Binder design against a Micrococcales tail terminator

The target is a tail terminator protein from Micrococcales, possibly just one domain of it. The binding site lies mostly on beta strands, with bordering loops at its edges.

Target sequence: MGFTSDLLTGLAEHLTGAGIGLTWRPTGLYTADETGILLQTVPTTPDRVVVLTPYPVTAGARSDVVQGVQVRCRAAPGSPTPVLDLDDAIYAVLHGAENLRLGTVVVAHIWRSSATPLGPDQNRRHETSSNYYLTTAHPSAHVTD

Starting design, a 72-residue minibinder: HYKIEEIIKIAELEPTTSNGTTYREILFEVIVNGRKLPVNFFISEEGDAFHNVEVDDEEVKELIFEALKRHV

In silico complex, binder last:
Amino acid sequence: MGFTSDLLTGLAEHLTGAGIGLTWRPTGLYTADETGILLQTVPTTPDRVVVLTPYPVTAGARSDVVQGVQVRCRAAPGSPTPVLDLDDAIYAVLHGAENLRLGTVVVAHIWRSSATPLGPDQNRRHETSSNYYLTTAHPSAHVTD
Amino acid sequence: HYKIEEIIKIAELEPTTSNGTTYREILFEVIVNGRKLPVNFFISEEGDAFHNVEVDDEEVKELIFEALKRHV
């Protein structure tokens, strides 16, 4: 069990529990009617997805670790506004959250560092790329308590 | 005026496709007059580019954009 995997799974569960219409299935297999959360991989189907991709951010001088997570949203073919609404709904859940437990990881603070509309893909599905910074305590063999 | 003090590459994410063009998506932190500004930078193989940074001053936005184009 790894820190990043646990954090991402916890984040997916948190978003699902927020009542904004997202589904998390560990299998990554979704029906056309779902808006599915996936880790790292942008799938061909379903049309509506939220893809979470982790990346490290420079650690601070203290024990705190800033974890980056890209939240990539894609909506059904057509209008550009549904993907913006999805991005906004996720922002309302995550931005400014404090002292949140995601899996076994305690996240002191979450904020959105950027949000960029990407326009449509080849199948007329509009996307966004939003990036969140999560301040966490990352356990290490060299750090006790 | 405004001075780019430091450009730090944070990460390079999976490429994205917009309107048939594939862009590299690169995350930077740019330090301008002592402030750390996170910037999402996109650039294609052909050199088409755009960025996103949350500042109100268009002159600062353009300064950062041009600096990142040269940096990459």

The binder's first strand and following loop lie against target Y55, V57 and Q70. Its second strand reaches toward target L118 and P120, its third crosses S129 and N131, and its fourth and fifth meet the stretch from S113 to L118. All structures and effects on binding are computed, and none has been tested by experiment. Each variant is made from the incumbent, the best design so far, and compared with it.

Variant 1. The mutation A11->E replaces a first-strand alanine that packs against target Y55. Predicted affinity falls sharply, and the starting design remains the incumbent. The model cannot place this binder with confidence. Alanine probably fills a tight space beside the tyrosine, where glutamate would be both too long and costly to strip of water.

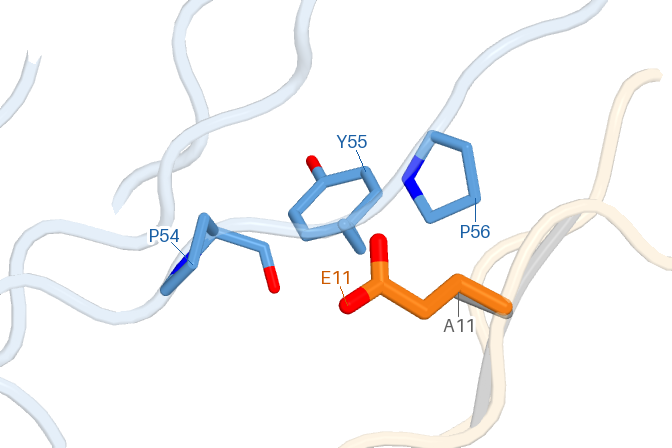
A11->E overlaid on the incumbent's pose near target P54, Y55 and P56, with the old side chain gray, the new one orange and target residues blue. In every panel, a dashed line is a polar contact in that particular model; only those that persist from model to model count as bonds in the text.

Variant 2. This combines L13->V, S18->N, E25->M and N52->I. Binder L13 rests on target Y55 and Q70, while the others make hydrogen bonds: S18 to the target's L118 backbone, E25 to its Q70 and S129, and N52 to its A115 backbone and T116. The variant is predicted to bind worse and is dropped. No reliable pose emerges. Shortening a packing residue while removing polar side chains could cost contacts across the site, but no single mutation can be blamed.

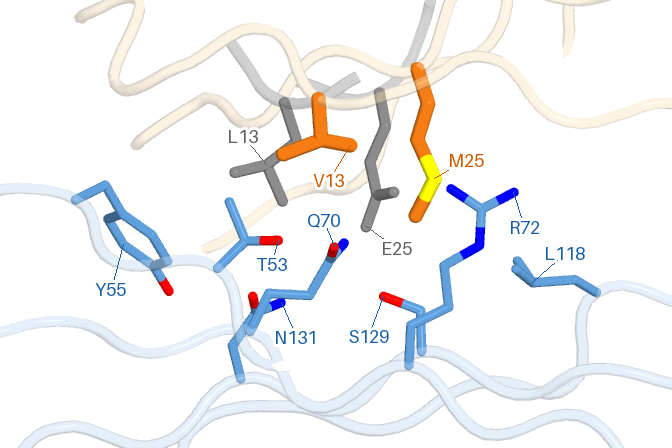
E25->M and L13->V, with target Y55, Q70, R72, S129 and N131 among the residues drawn.

Variant 3. On the fourth strand, N40->D changes an asparagine that hydrogen-bonds to target S114. Computed binding goes up by a large margin, making this the new incumbent. The aspartate bonds to target T116 instead. The side chains are nearly the same size, so the gain likely comes from chemistry: a carboxylate is a strong acceptor for the hydroxyl groups on this target strand.

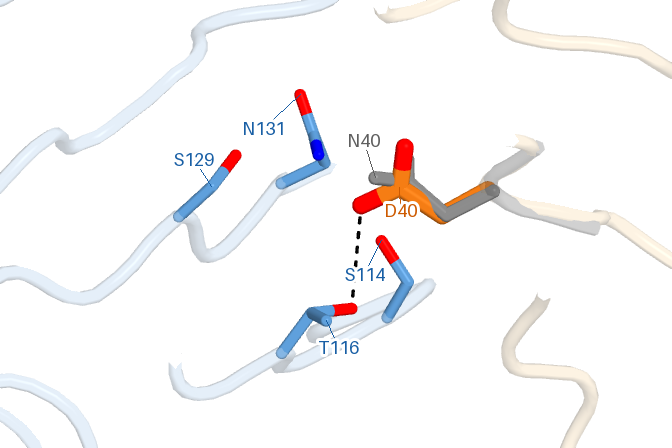
N40->D with target S114, T116, S129 and N131.

Variant 4. K36->V alters a fourth-strand lysine with no steady contact to the target. Predicted affinity is about the same, so the incumbent stays. Valine makes no lasting contact either, which suggests that this position matters little to the interface.

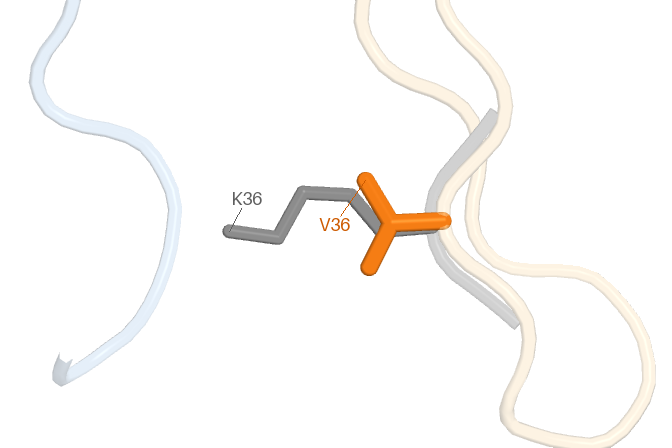
K36->V, with no target residue near enough to draw.

Variant 5. A11->M puts a long, uncharged side chain in place of the alanine against target Y55. By the model, this variant is far less likely to bind, and it is set aside. As with glutamate, the binder has no dependable pose. Since methionine is nonpolar, the shared problem appears to be size rather than charge alone.

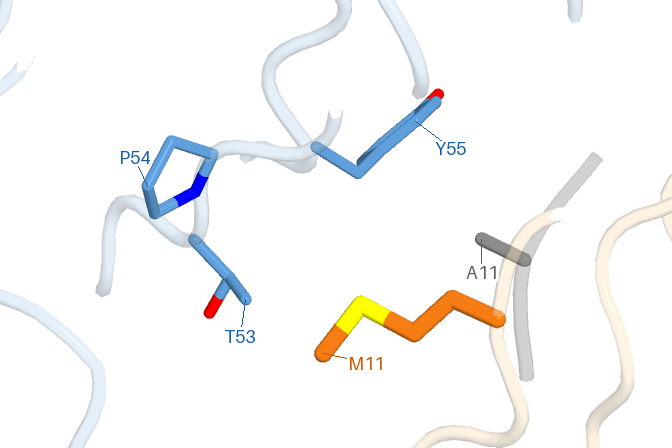
A11->M beside target T53, P54 and Y55.

Variant 6. The mutations are P15->D, S18->T, E25->Y and K36->V. In the incumbent, P15 grazes target R72, S18 bonds to the target's L118 backbone, E25 bonds to target Q70 and S129, and K36 has no steady partner. The set is predicted to strengthen binding, and all of it is carried forward. Binder Y25 packs on target S129 and hydrogen-bonds to it and N131, T18 bonds to the target's P120 backbone, and V36 stays clear. The backbones of binder D15 and E14 now bond to target R72, E14 packs on target V42, and D40 adds a bond to target S114. Binder T16 and N19 lose their bonds to target R72 and P120, respectively. Removing proline may let the loop settle differently, but this comparison cannot divide the credit.

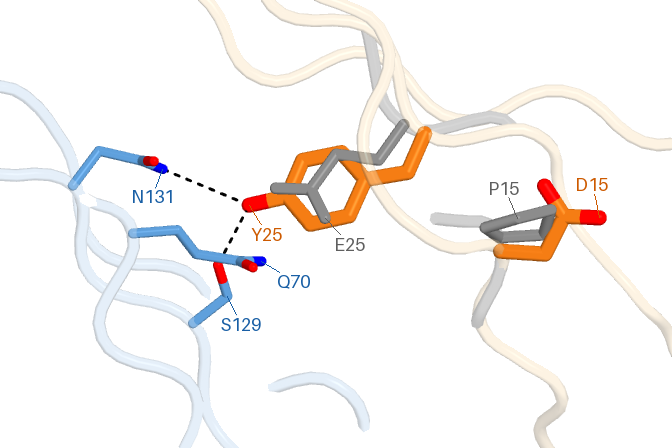
E25->Y and P15->D with target Q70, S129 and N131.

Variant 7. L13->F, E14->I, L27->V and E29->A are made together. Binder L13 sits on target Y55 and Q70, E14 engages target V42 and R72, L27 packs on target Y55 and N131, and E29 hydrogen-bonds to target Y133. The variant is predicted to bind much worse and is not kept. Its placement on the target is uncertain. Reshaping the leucines around target Y55 or deleting the carboxylate at binder position 29 could each contribute.

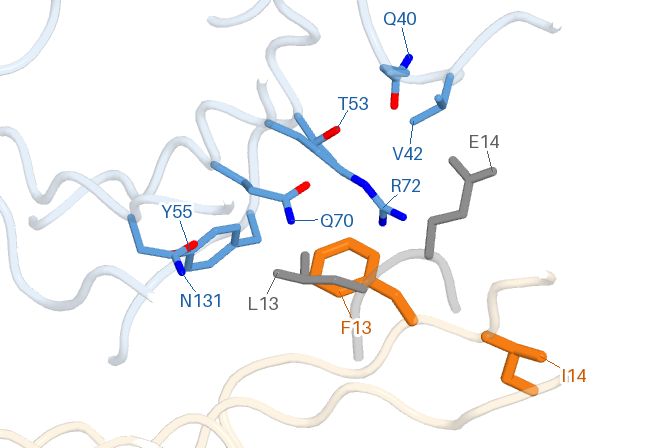
L13->F and E14->I overlaid on the incumbent's pose, near target V42, Y55, Q70 and R72.

Variant 8. K9->F replaces a first-strand lysine that makes no steady target contact. Predicted affinity rises, and the variant becomes the incumbent. Phenylalanine has no steady contact either, so the interface contacts do not explain the gain. An effect on the binder's own strand is possible.

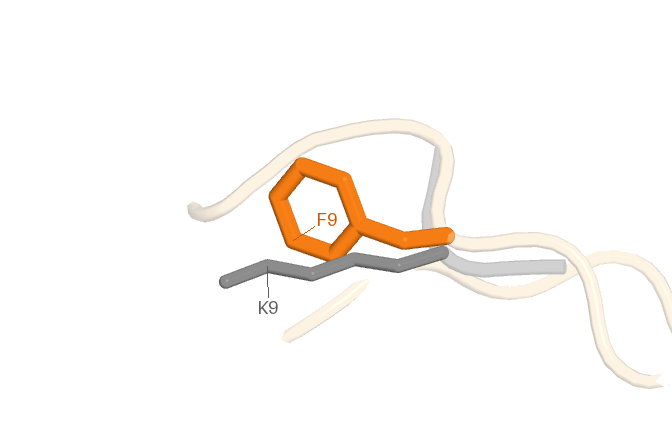
K9->F, with no target residue within drawing range.

Variant 9. This one joins A11->V, D15->S, Y25->F and F42->L. Beforehand, A11 packs on target Y55, the D15 backbone bonds to target R72, Y25 engages target S129 and N131, and F42 covers target T116 and L118. Computed binding drops steeply, and the incumbent holds. Binder V11 and S15 keep their predecessors' contacts, and F25 packs on target L118 and S129 without hydrogen bonds. Binder L42 only brushes target T116 and L118. Elsewhere, binder I10, L27 and N52 lose their contact with target V57, packing on N131 and bond to T116, respectively. Crowding at position 11 and thinner packing at 42 are plausible causes, though neither is isolated.

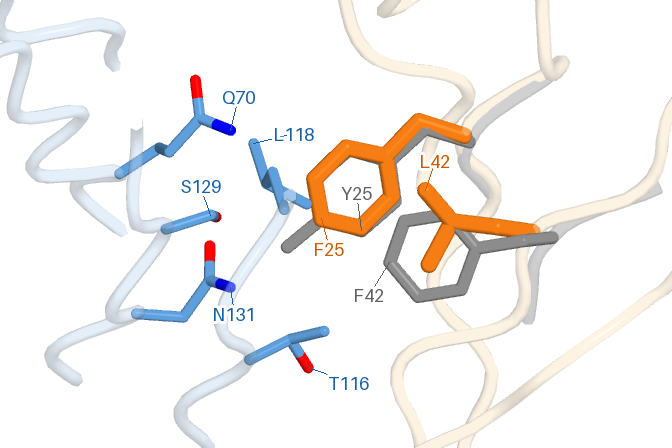
Y25->F and F42->L with target Q70, T116, L118, S129 and N131.

Variant 10. E29->F changes a third-strand glutamate that, in this incumbent, forms a salt bridge with target R62 and a hydrogen bond with target Y133. The mutation is predicted to weaken binding greatly and is discarded. The ring packs on target V57, A59 and Y133, while binder I10 loses its packing on V57. Nonpolar contact seems a poor substitute for the charge pair, and the ring may also displace its neighbor.

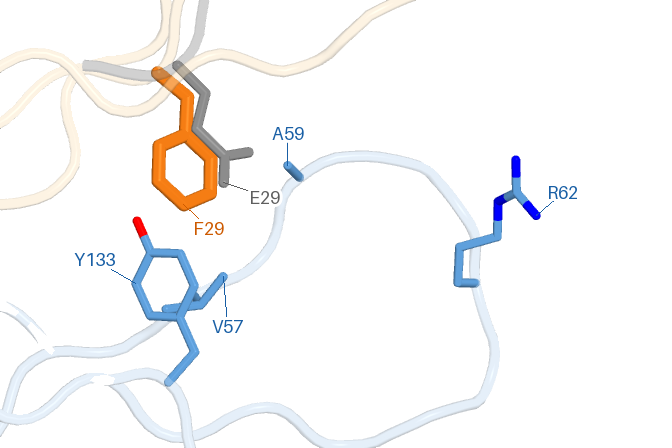
E29->F among target V57, A59, R62 and Y133.

Variant 11. Y25->E restores the starting residue where tyrosine packs on target S129 and bonds to it and N131. The model makes this variant less likely to bind, so tyrosine stays. Glutamate again bonds to target Q70 and S129. Binder T18 moves from target P120 to G119, N19 regains its backbone bond to P120, and D40 loses its bond to target S114. Tyrosine therefore probably supplies some of the gain in variant 6, perhaps through ring packing that glutamate cannot offer.

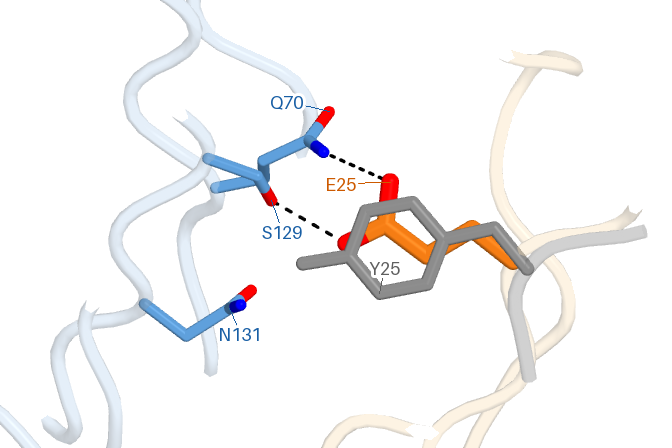
Y25->E with target Q70, S129 and N131.

Variant 12. The mutations are T18->S, Y25->L, D48->E and N52->H. Binder T18 bonds to the target's P120 backbone, Y25 to target S129 and N131, and N52 to the target's A115 backbone and T116, while D48 has no steady partner. Predicted affinity is far lower, and none of these is kept. Binder S18 bonds to the target's L118 backbone, E48 stays free, and I8 gains packing on target A59. Binder L25 scarcely reaches target Q70 and S129, and H52 only skims target S114 through T116. The weakened contacts at 25 and 52 are the likeliest causes, in unknown shares.

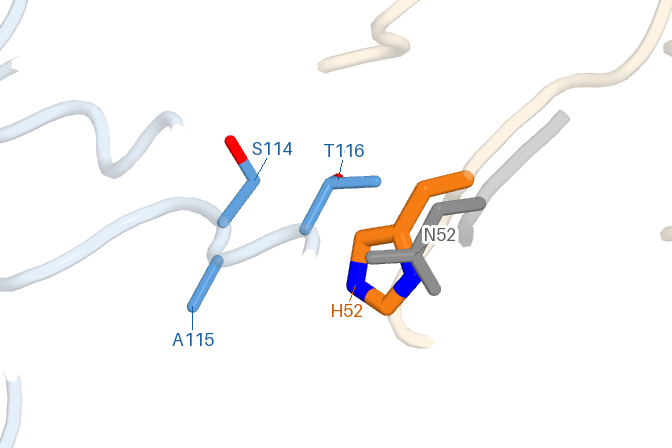
N52->H beside target S114, A115 and T116.

Variant 13. Y25->F, now alone, removes the hydroxyl from the tyrosine that engages target S129 and N131. Computed binding is essentially unchanged, and the incumbent stands. Phenylalanine still packs on target S129 but makes no hydrogen bonds. Taken with variant 11, this suggests that the ring matters more than the hydroxyl. It also points to the other mutations, or the combination, for the loss in variant 9.

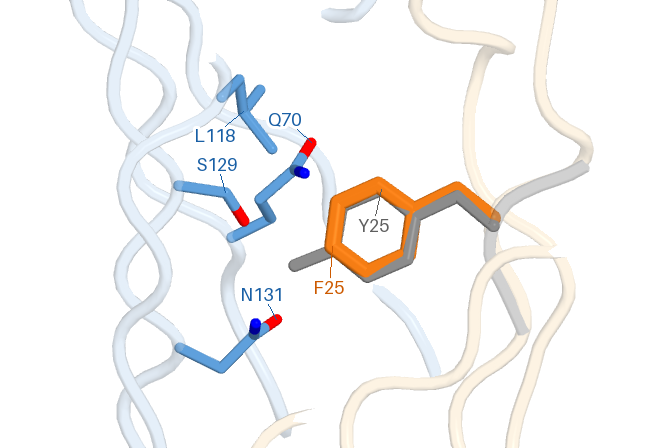
Y25->F with target Q70, L118, S129 and N131.

Variant 14. I10->V shortens a first-strand residue that packs on target Y55 and V57. The variant is predicted to bind about as well as the incumbent, which is retained. Valine keeps the contact with Y55 and gives up V57. That contact appears dispensable, so its loss is unlikely to explain variants 9 and 10 by itself.

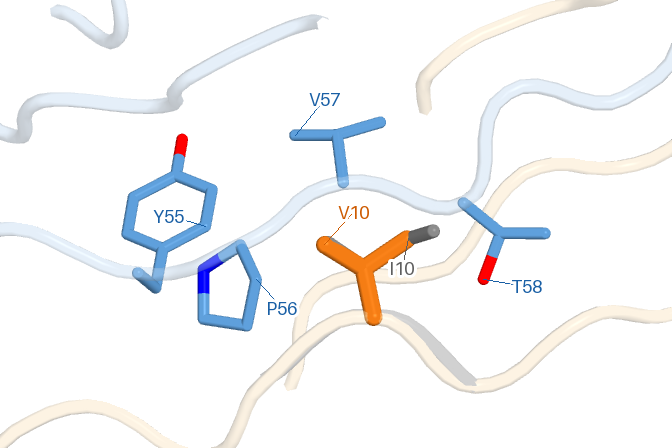
I10->V next to target Y55, P56, V57 and T58.

Variant 15. D40->S replaces the aspartate that hydrogen-bonds to target S114 and T116. A large fall in affinity is predicted, and aspartate stays. Serine bonds only to S114, and binder P38 gains packing on target Y133. Asparagine also reaches only S114 in the starting design, so the advantage of aspartate likely lies in its charge, its bond to T116, or both.

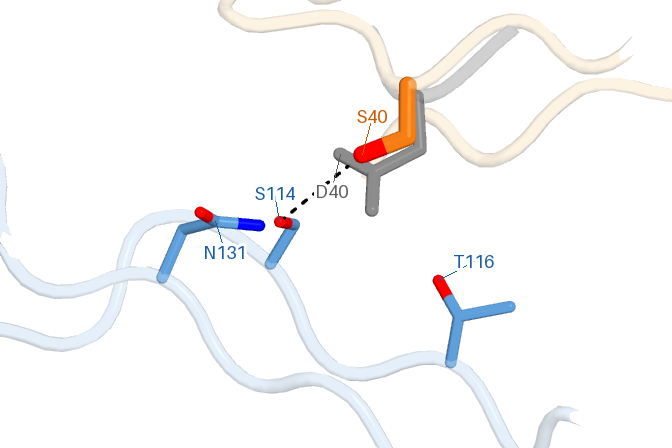
D40->S with target S114, T116 and N131.

Variant 16. E14->Q, D15->L, L27->F and I31->V are combined. Binder E14 packs on target V42, the E14 and D15 backbones bond to target R72, L27 lies on target Y55 and N131, and I31 just reaches target A61. Computed binding goes down heavily, leaving the incumbent in place. The pose shifts: binder Q14 and V31 have no steady contacts, L15 packs on target L118, and F27 keeps the leucine's partners. Binder I10 trades its packing for a backbone bond to target T58, and Y25 loses its bond to target S129. New contacts from binder A11 to target V57 and from the T16 backbone to R72 apparently do not compensate. The bulkier ring at 27 or the altered loop could drive the shift.

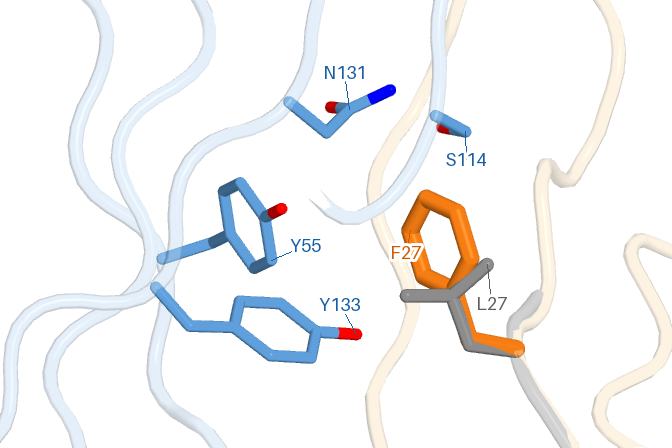
L27->F with target Y55, S114, N131 and Y133, the old binder overlaid on the new pose.

The best design overall is variant 8, which carries K9->F, P15->D, S18->T, E25->Y, K36->V and N40->D. It is predicted to bind far better than the start, with a confidently modeled interface.

Final design: HYKIEEIIFIAELEDTTTNGTTYRYILFEVIVNGRVLPVDFFISEEGDAFHNVEVDDEEVKELIFEALKRHV

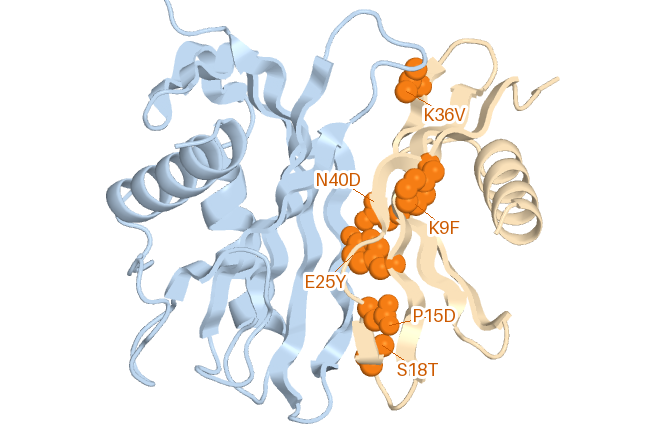
The whole final complex, with the target pale blue, the binder pale orange and side chains that differ from the start as orange spheres.

For this target, the predictions favor a close nonpolar fit around its Y55, combined with well-placed acidic side chains. The clearest preferences in the binder are aspartate at 40, facing target S114 and T116, glutamate at 29, facing target R62 and Y133, and a small alanine at 11 against target Y55. Binder position 25 favors an aromatic ring over target S129, either tyrosine or phenylalanine. Position 10 accepts isoleucine or valine, position 36 seems indifferent to lysine or valine, and phenylalanine at 9 helps for reasons the contacts do not show.

The rest of the interface is changed only in groups, so the case for keeping it is less direct. It includes binder L13 and L27 around target Y55, F42 over target T116 and L118, N52 bonding to target A115 and T116, and the backbone at 14 and 15 holding target R72. The predictions argue against long side chains at binder position 11, a ring in place of the acid at 29, glutamate at 25, and serine or asparagine at 40.